# Editing a nanobody against a DUF1491 domain-containing protein

The target is a DUF1491 domain-containing protein from Alphaproteobacteria: MLHELKTEIWVGALIARAQIAGASAYVVKKGDLDVGSVIVKTASLNCPAELLVPSRNMSGDVIFVRFEPNQRLDGSVERSREFAIDQYIQKRIAQDRDLWVVEIEDKHGRNFLIEPVE

The starting binder is a nanobody (VHH): QVQLAESGGGLVQPGGSLRLSCSASGGSGGIEFMGWYRQAPGKQRELVASITIVWFESTNYADSVKGRFTISRDNVEKRVYLEMNNLKPEDTAVYYCNADVRAIDYWGQGTQVTVSS

Predicted starting complex, target first:
């Protein structure tokens, strides 16, 4: 069902779910309306930033996975987590003109995805 | 841990063709992105061509290579190819394979492409 939706509609539904729950959600970068992929950043004052990246499980179903900043580079990740996420977002934007980036600001750190997050 | 290996580079005359191959080994599942970057002497690394393979397969090309280069993949063999036609001296660079596997970024070691008379 969800991978059959035009991307613009899928993004609109995500944003609506977040807004109904009292979160702030917005499109940081608009991609292809029909077939763009979407990455979702969550951030808040009380929760560490996260980035959720679409992938597929072994059955071929769309899932999301959490981006894990590279701890091996300097061994100190705390102050650089959101920076690492933002650097990865910029890499993905440069790699894929069709990409959407959505940011969600929720005091409980929710992402409002209905797909599995692994 | 994924390892990427490039092959197919070499010396070719202007107007010639080369086919680069990148194979991914190790790791399991979840290739979301595969692409080719290049870096010429004295320049920064730039995206040449990419495939996003999550929702729909979508290809992207740098403007300087559109119509001359074609990216493709073989999902069974976990390979991506770059067909380079009508090569120009400006295409001379080290070409790097890049892949995102379960949101982790991997790079190959690079293969030299030289376009010269």
């Amino acid at each position: 069902m969800l991978h059959e939706l035009k991307t613009e509609i899928w993004v609109g539904a995500l944003i609506a779910r977040a807004q109904i729950a009292g979160a702030s959600a917005y499109v940081v970068k608009k991609g292809d309306l029909d077939v763009g992929s979407v990455i979702v950043k969550t951030a808040s004052l009380n929760c560490p930033a996260e980035l959720l990246v679409p992938s597929r499980n072994m059955s071929g179903d769309v899932i999301f996975v959490r981006f894990e900043p590279n701890q091996r580079l300097d061994g100190s990740v705390e102050r650089s987590r959101e920076f690492a996420i933002d650097q990865y977002i910029q890499k993905r934007i440069a790699q894929d003109r069709d990409l959407w980036v959505v940011e969600i600001e929720d005091k409980h750190g929710r992402n409002f995805l209905i797909e599995p997050v692994e | 841990q994924v390892q990427l290996a490039e092959s197919g580079g070499g010396l070719v005359q202007p107007g010639g063709s080369l086919r680069l191959s990148c194979s991914a080994s190790g790791g399991s599942g979840g290739i979301e992105f595969m692409g080719w970057y290049r870096q010429a002497p004295g320049k920064q690394r730039e995206l040449v061509a990419s495939i996003t393979i999550v929702w729909f397969e979508s290809t992207n090309y740098a403007d300087s290579v559109k119509g001359r280069f074609t990216i493709s993949r073989d999902n069974v063999e976990k390979r991506v190819y770059l067909e380079m036609n009508n090569l120009k001296p400006e295409d001379t660079a080290v070409y790097y394979c890049n892949a995102d596997v379960r949101a982790i970024d991997y790079w190959g070691q690079g293969t030299q492409v030289t376009v010269s008379s």

The site spans a target helix carrying Y88, K91, R92 and Q95, the adjoining D96–D98 loop, and a strand running from V53 to N57. It also includes the D34–S37 loop and the nonpolar residues W10, V38 and V62. Numbering is sequential along each chain and does not follow an antibody scheme.

Every structure and binding outcome here is computed, and none is measured. Each candidate is made from, and compared with, the template, meaning the best design so far.

## The CDR loops across the site

Predicted binding strength for the I53R, A103P candidate is far lower than for the template, here the starting design. In the template, CDR2 residue I53 grazes target R56, and CDR3 residue A103 rests against target V53 and F67. The candidate has no reliable pose. Arginine might repel R56 and proline might distort CDR3, but the two effects cannot be separated.

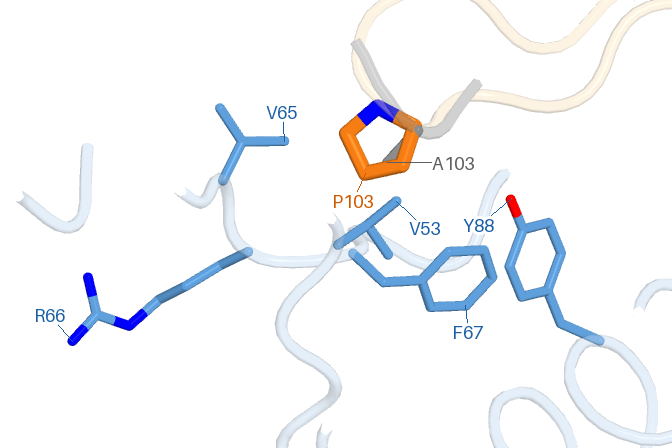
A103P near target V53, F67 and Y88, with the old side chain gray, the new one orange and target residues blue. The close-ups each come from a single predicted structure, whose polar contacts are dashed; the text follows the consensus of the predictions, so the two can differ.

Once F56L and S58Y are made in CDR2, the binder is expected to grip far more loosely. F56 lies against target V35, and S58 hydrogen-bonds to target D98. Tyrosine may be too bulky for the serine's place, although the model settles on no dependable pose that could show this.

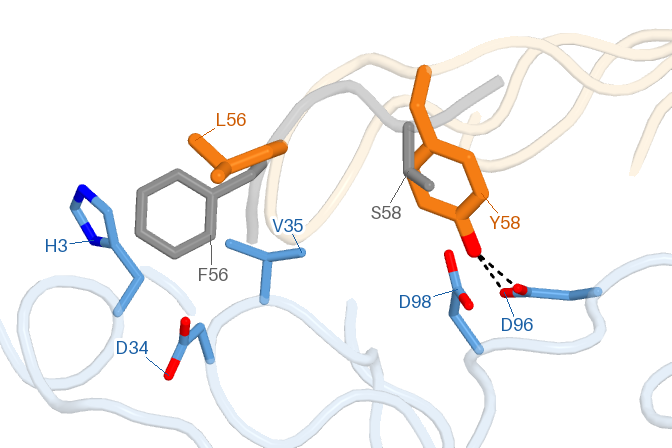
F56L and S58Y near target V35, D96 and D98.

When G30P and T52R are introduced, the modelled complex is tighter. In CDR2, T52 offers a hydrogen bond to target D96, whereas R52 lies against D96 and forms salt bridges with both it and target D98. A long cation plausibly suits this acidic loop. P30 only brushes target R56, but may stiffen CDR1 where glycine made no lasting contact. The gain belongs to the pair, and both edits enter the template.

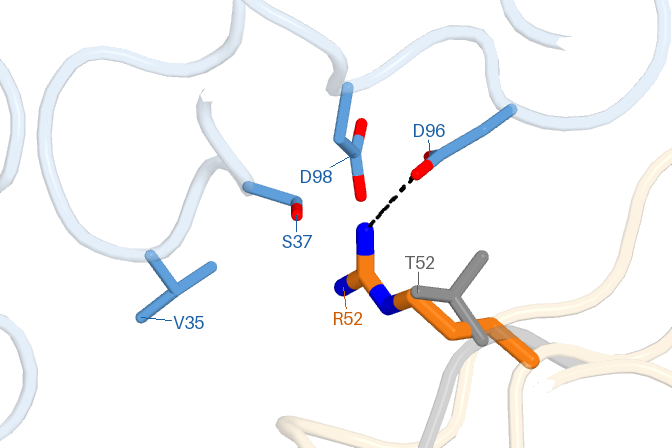
T52R among target V35, S37, D96 and D98.

## CDR3 and the edge of the site

The predicted interface for I104Y is about as good as the template's. Binder I104 has no persistent partner, while tyrosine reaches target N70 and R72 and hydrogen-bonds to the latter. These peripheral contacts apparently add little, and the edit is not kept.

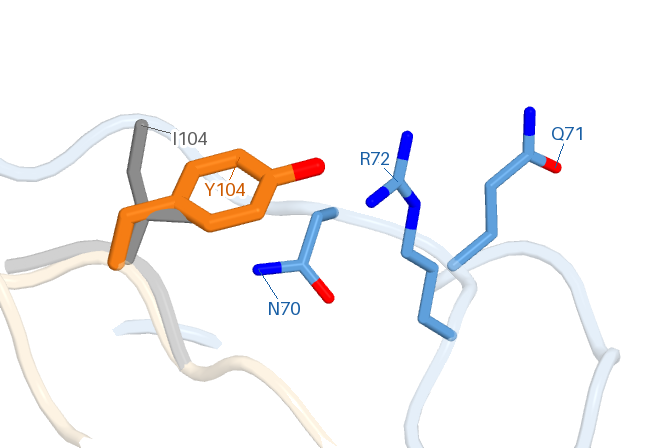
I104Y beside target N70, Q71 and R72.

As for I104P, the binder is predicted to bind worse. Proline scarcely reaches target E68, and binder D100 gains a salt bridge with target K91, so the contacts do not explain the decline. Since tyrosine is tolerated here, the cost may come from proline's restriction of the CDR3 backbone.

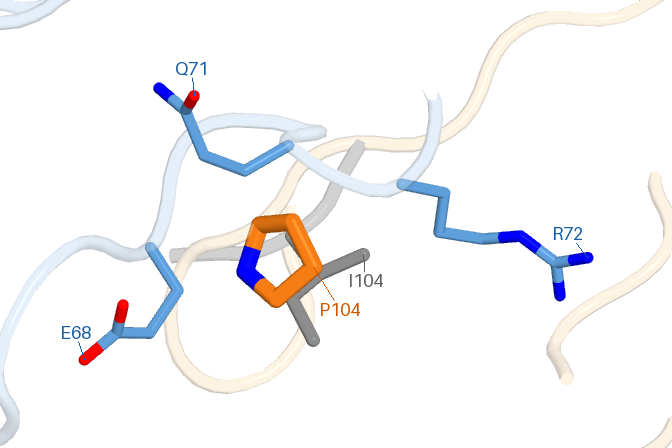
I104P near target E68, Q71 and R72.

Computed binding strength for the F56D, A103D candidate is far below the template's, and no trustworthy pose emerges. Both edits put a carboxylate where a nonpolar side chain meets nonpolar target surface: V35 for binder position 56, and V53 and F67 for position 103. Stripping water from an unpaired charge is costly, which could account for the result at either position.

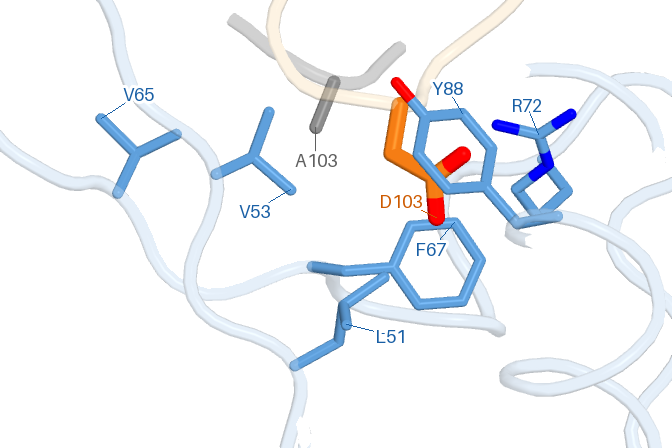
A103D, laid onto the earlier design's pose, near target V53, V65, F67 and Y88.

## The S55–R56 strand and the helix

With E32L and F56H in place, the binder is expected to hold the target more loosely. In CDR1, leucine keeps the glutamate's contact with target S55 but cannot reproduce its hydrogen bond. H56 still lies against target V35, while binder R102 loses a hydrogen bond to the backbone of target R56. The missing polar contacts are a plausible cause, though neither edit is tested alone.

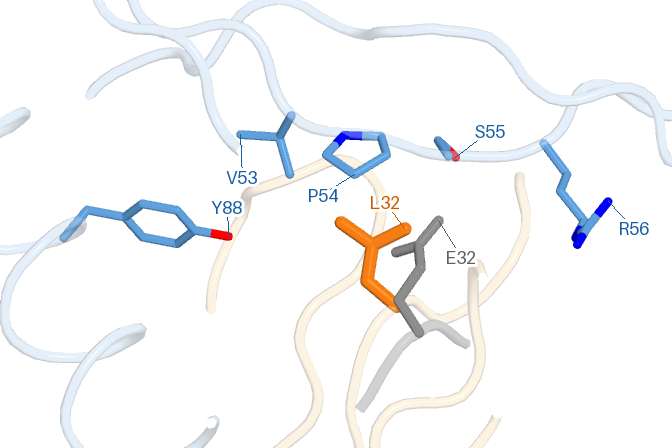
E32L beside target P54, S55 and R56.

When S50N and R102H are introduced, the predicted complex is much weaker. In CDR2, N50 retains the serine's hydrogen bond to the backbone of target Q95, with less packing. In CDR3, R102 bonds to the backbone of target R56 and pairs with target E118, whereas H102 only skims target S55, R56 and V65. Shorter and mostly neutral, histidine probably cannot replace the arginine, but S50N may also contribute.

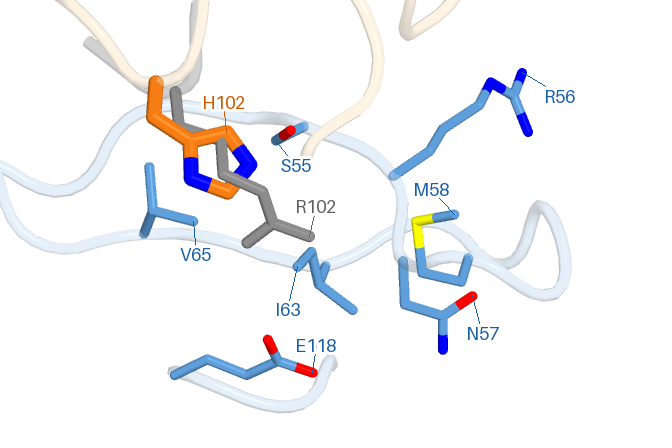
R102H near target R56, V65 and E118.

The modelled interface for D100V is far better than the template's. This CDR3 aspartate hydrogen-bonds to target Y88 but has no salt bridge in the template. Valine gives up that bond and packs against target R92. Although the helix is basic, the stem of an arginine offers nonpolar surface, and covering it may cost less than sheltering a poorly paired carboxylate. Elsewhere, binder R52 gains a hydrogen bond to the backbone of target V35. D100V is carried forward.

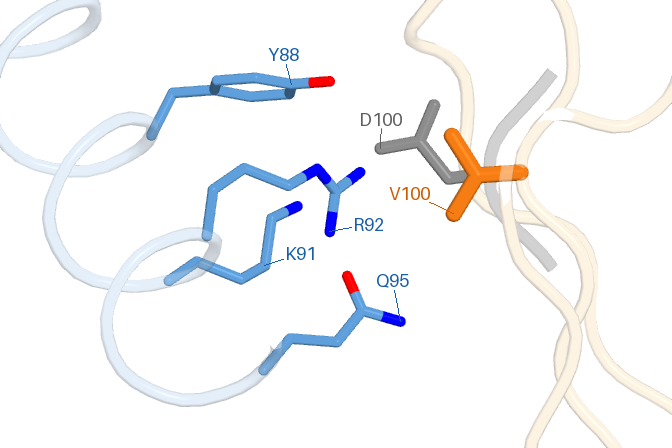
D100V against target Y88, K91, R92 and Q95.

As for E32D with S58T, the binder is computed to bind better. D32 keeps the glutamate's contacts with target S55 and adds a backbone hydrogen bond and a salt bridge to target R56. The shorter acid may draw CDR1 toward the strand, since binder P30 and I31 also gain contacts there. T58 trades the serine's hydrogen bond to target D98 for packing on target V35, which suits its extra methyl group. Both edits join the template, with their separate shares unknown.

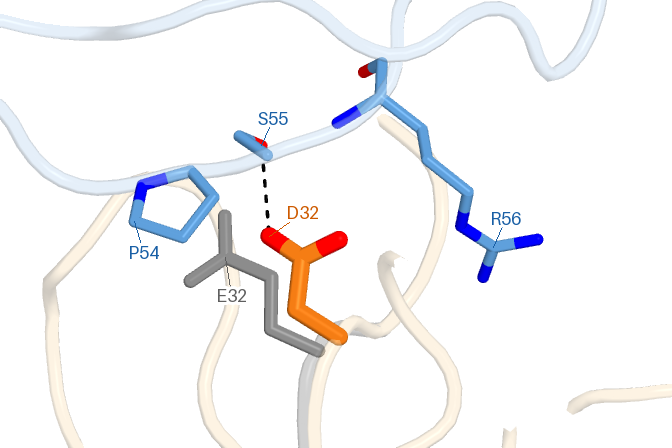
E32D beside target P54, S55 and R56.

## CDR1 and the neighboring contacts

Binding strength for the P30T, V100S candidate is predicted to fall below the template's. P30 spreads across target R56, N57 and M58, whereas threonine engages only R56, adding a hydrogen bond to its backbone. S100 hydrogen-bonds to target R92 in place of the valine's packing. The result fits a nonpolar preference at binder position 100, as D100V suggests, without isolating it.

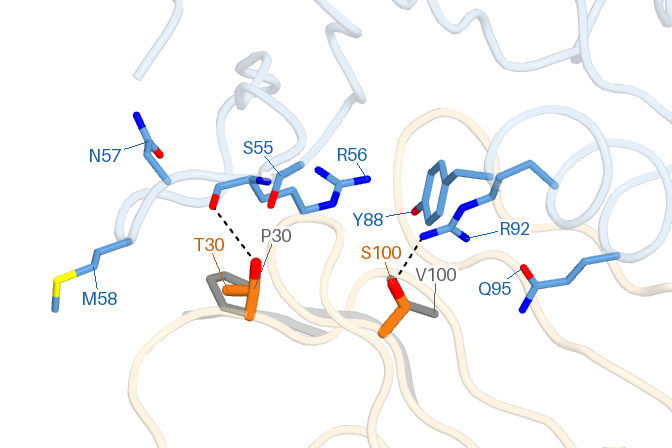
P30T and V100S near target R56, N57, M58 and R92.

Once P30S is made, the modelled grip is about as tight as before. Serine touches only target R56, and binder I31, D32 and V54 each lose an interaction with that residue, including the D32 salt bridge. Binder W55 gains contacts with target L2, G36 and R56, which may compensate. Neither the proline nor that salt bridge appears essential, and the template keeps P30.

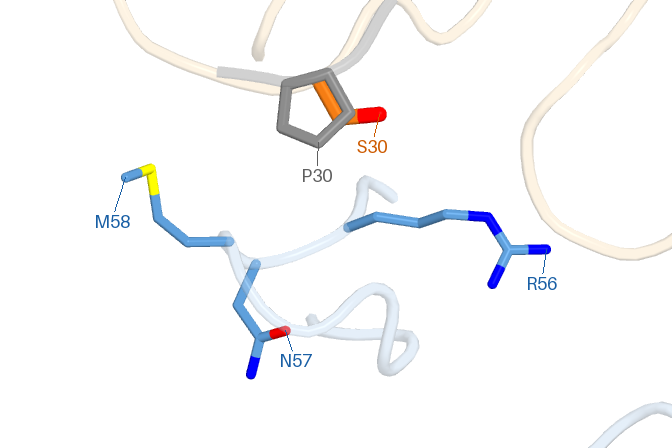
P30S beside target R56, N57 and M58.

When R52L and F56I are introduced, the computed complex is far weaker. R52 bonds to the backbone of target V35, lies against target S37 and pairs with target D96. Leucine barely reaches this area and can make neither polar interaction. I56 stays on target V35 but lacks the phenylalanine's contacts with target H3 and E4. Removing the cation from beside the acidic loop is the likelier cause.

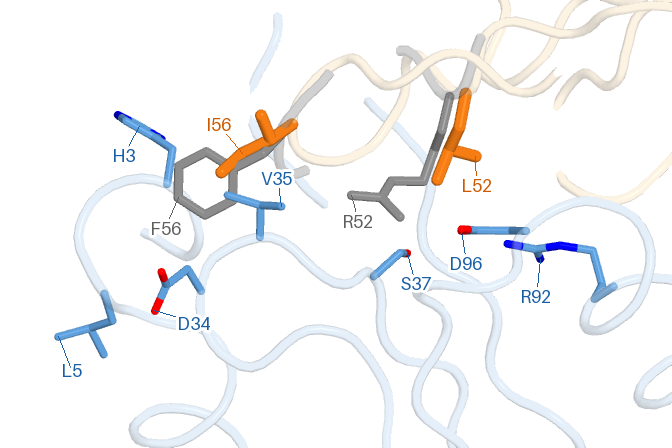
R52L and F56I near target H3, V35, S37 and D96.

The predicted interface for P30G with D32N is worse than the template's. Glycine makes only glancing contact with target S55 and R56. Asparagine replaces the aspartate's bonds to those residues with a hydrogen bond to the backbone of target P54. Because P30S loses the salt bridge without evident cost, that loss alone is an unlikely explanation. A more flexible CDR1 and the missing S55 bond may both matter.

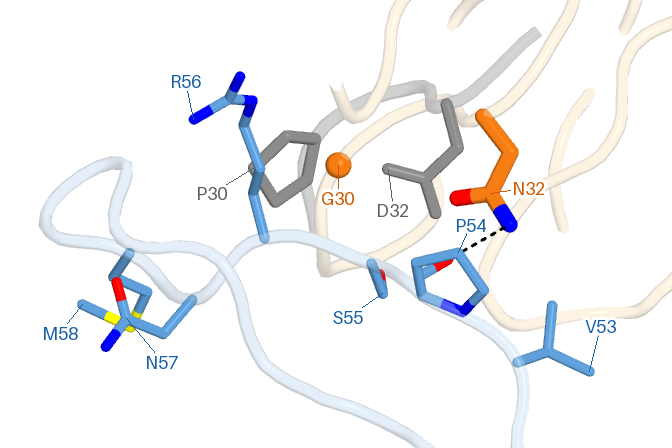
P30G and D32N along target P54 to M58.

## Around target Q95 and V35

As for F33L, the binder is expected to bind about as well as before. In CDR1, F33 covers target Q95 and D96, while leucine covers only Q95. Binder framework residue Y37 regains a hydrogen bond to Q95. An aromatic ring seems unnecessary here, and the template is unchanged.

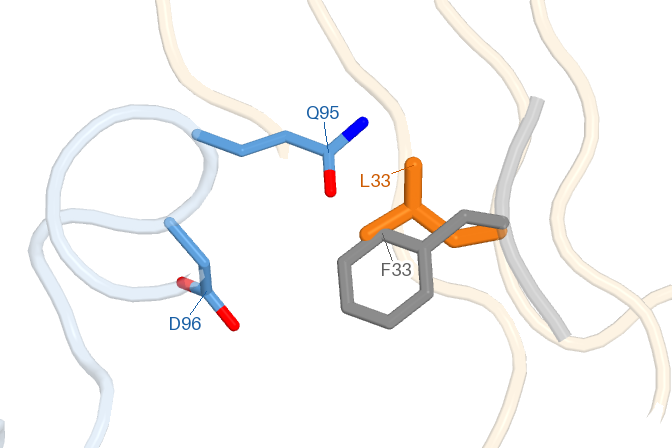
F33L beside target Q95 and D96.

Predicted binding strength for S50V is level with the template's. Valine exchanges the serine's hydrogen bond to the backbone of target Q95 for packing against the same residue. Either small side chain seems to serve, and S50 stays.

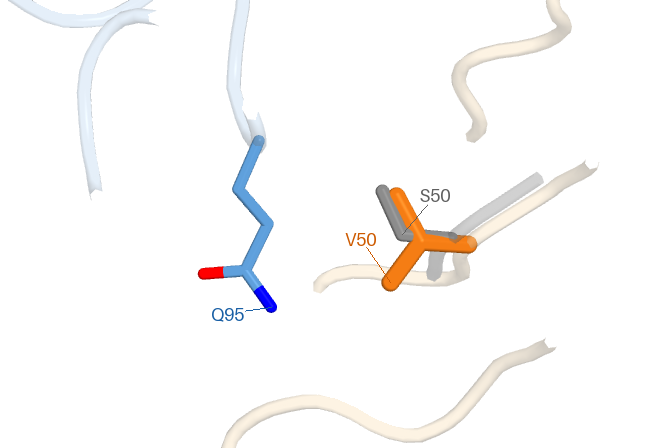
S50V beside target Q95.

After F56G, the binder is modelled to grip about as tightly as the template. Glycine abandons the ring's contacts with target H3, E4 and V35, and binder W55 loses contacts with target T7 and V62. The contacts do not explain why this costs so little. The ring appears dispensable in this template, which casts suspicion on the partner edits in earlier candidates that changed F56, although an ill-suited side chain can do more harm than none. F56 is retained.

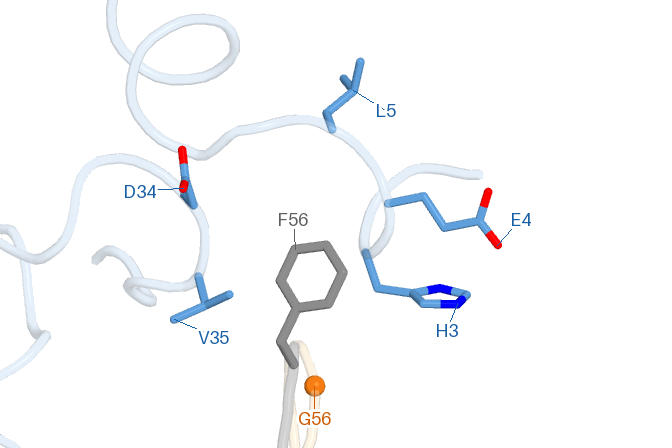
F56G near target H3, E4 and V35.

When D32M and F33N are introduced, the predicted complex is much weaker. Methionine lies against target S55 and R56 without the aspartate's polar bonds, and N33 makes no sustained contact where F33 covers target Q95 and D96. Binder P30 and I31 also lose contacts. CDR1 seems to lose its hold on both the strand and the helix end, and the pair is not adopted.

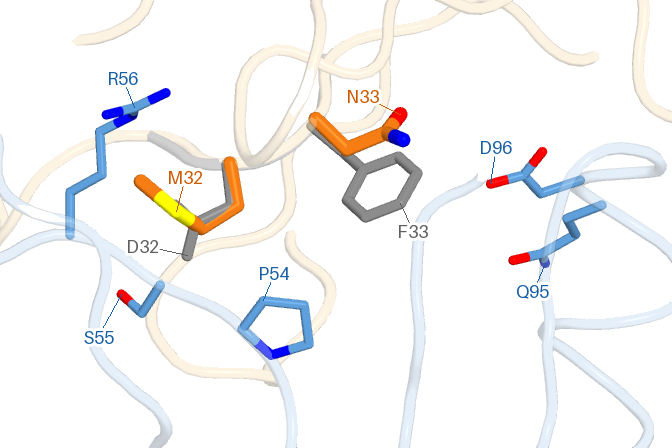
D32M and F33N near target S55, R56, Q95 and D96.

## The resulting design

The best design carries G30P, E32D, T52R, S58T and D100V. It has a confidently modelled interface and is predicted to bind far better than the starting nanobody.

Its sequence is: QVQLAESGGGLVQPGGSLRLSCSASGGSGPIDFMGWYRQAPGKQRELVASIRIVWFETTNYADSVKGRFTISRDNVEKRVYLEMNNLKPEDTAVYYCNAVVRAIDYWGQGTQVTVSS

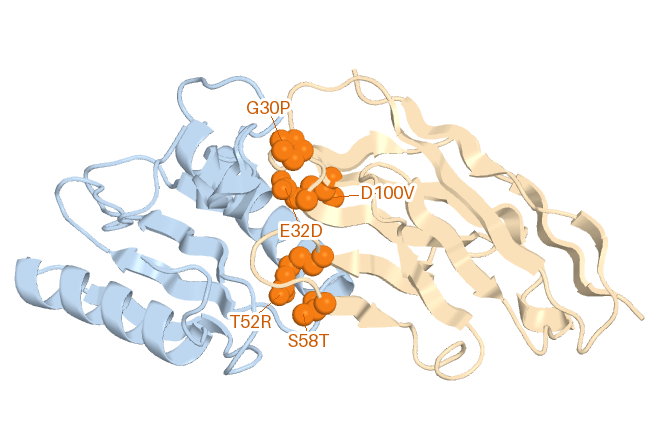
The final complex, with the target pale blue, the binder pale orange and side chains that differ from the start as orange spheres.

## What the target favors

The predictions favor a small nonpolar side chain at binder position 100, against target R92. Valine there is the only improvement traced to a single edit. They also favor arginine at 52 beside target D96 and an acid at 32, with aspartate in the best design, facing target S55 and R56. Both preferences rest on paired edits, as does the case for keeping R102 near target E118 and a small A103 against target V53.

Binder W55 fills the nonpolar patch of target W10, V38, V62 and F64, and binder D105 pairs with target K91 and R92. Neither is edited, so their importance is inferred from the structure alone. The models leave latitude for proline or serine at binder position 30, phenylalanine or leucine at 33, serine or valine at 50, phenylalanine or glycine at 56, and isoleucine or tyrosine at 104.

The predictions disfavor proline at 104 and, less certainly, proline or aspartate at 103, arginine at 53 and tyrosine at 58. Candidates that remove the charge at 32, 52 or 102 are all predicted to bind worse, though each carries a second edit. Across this site, a side chain's fit to the local chemistry appears to matter more than how many target residues it touches.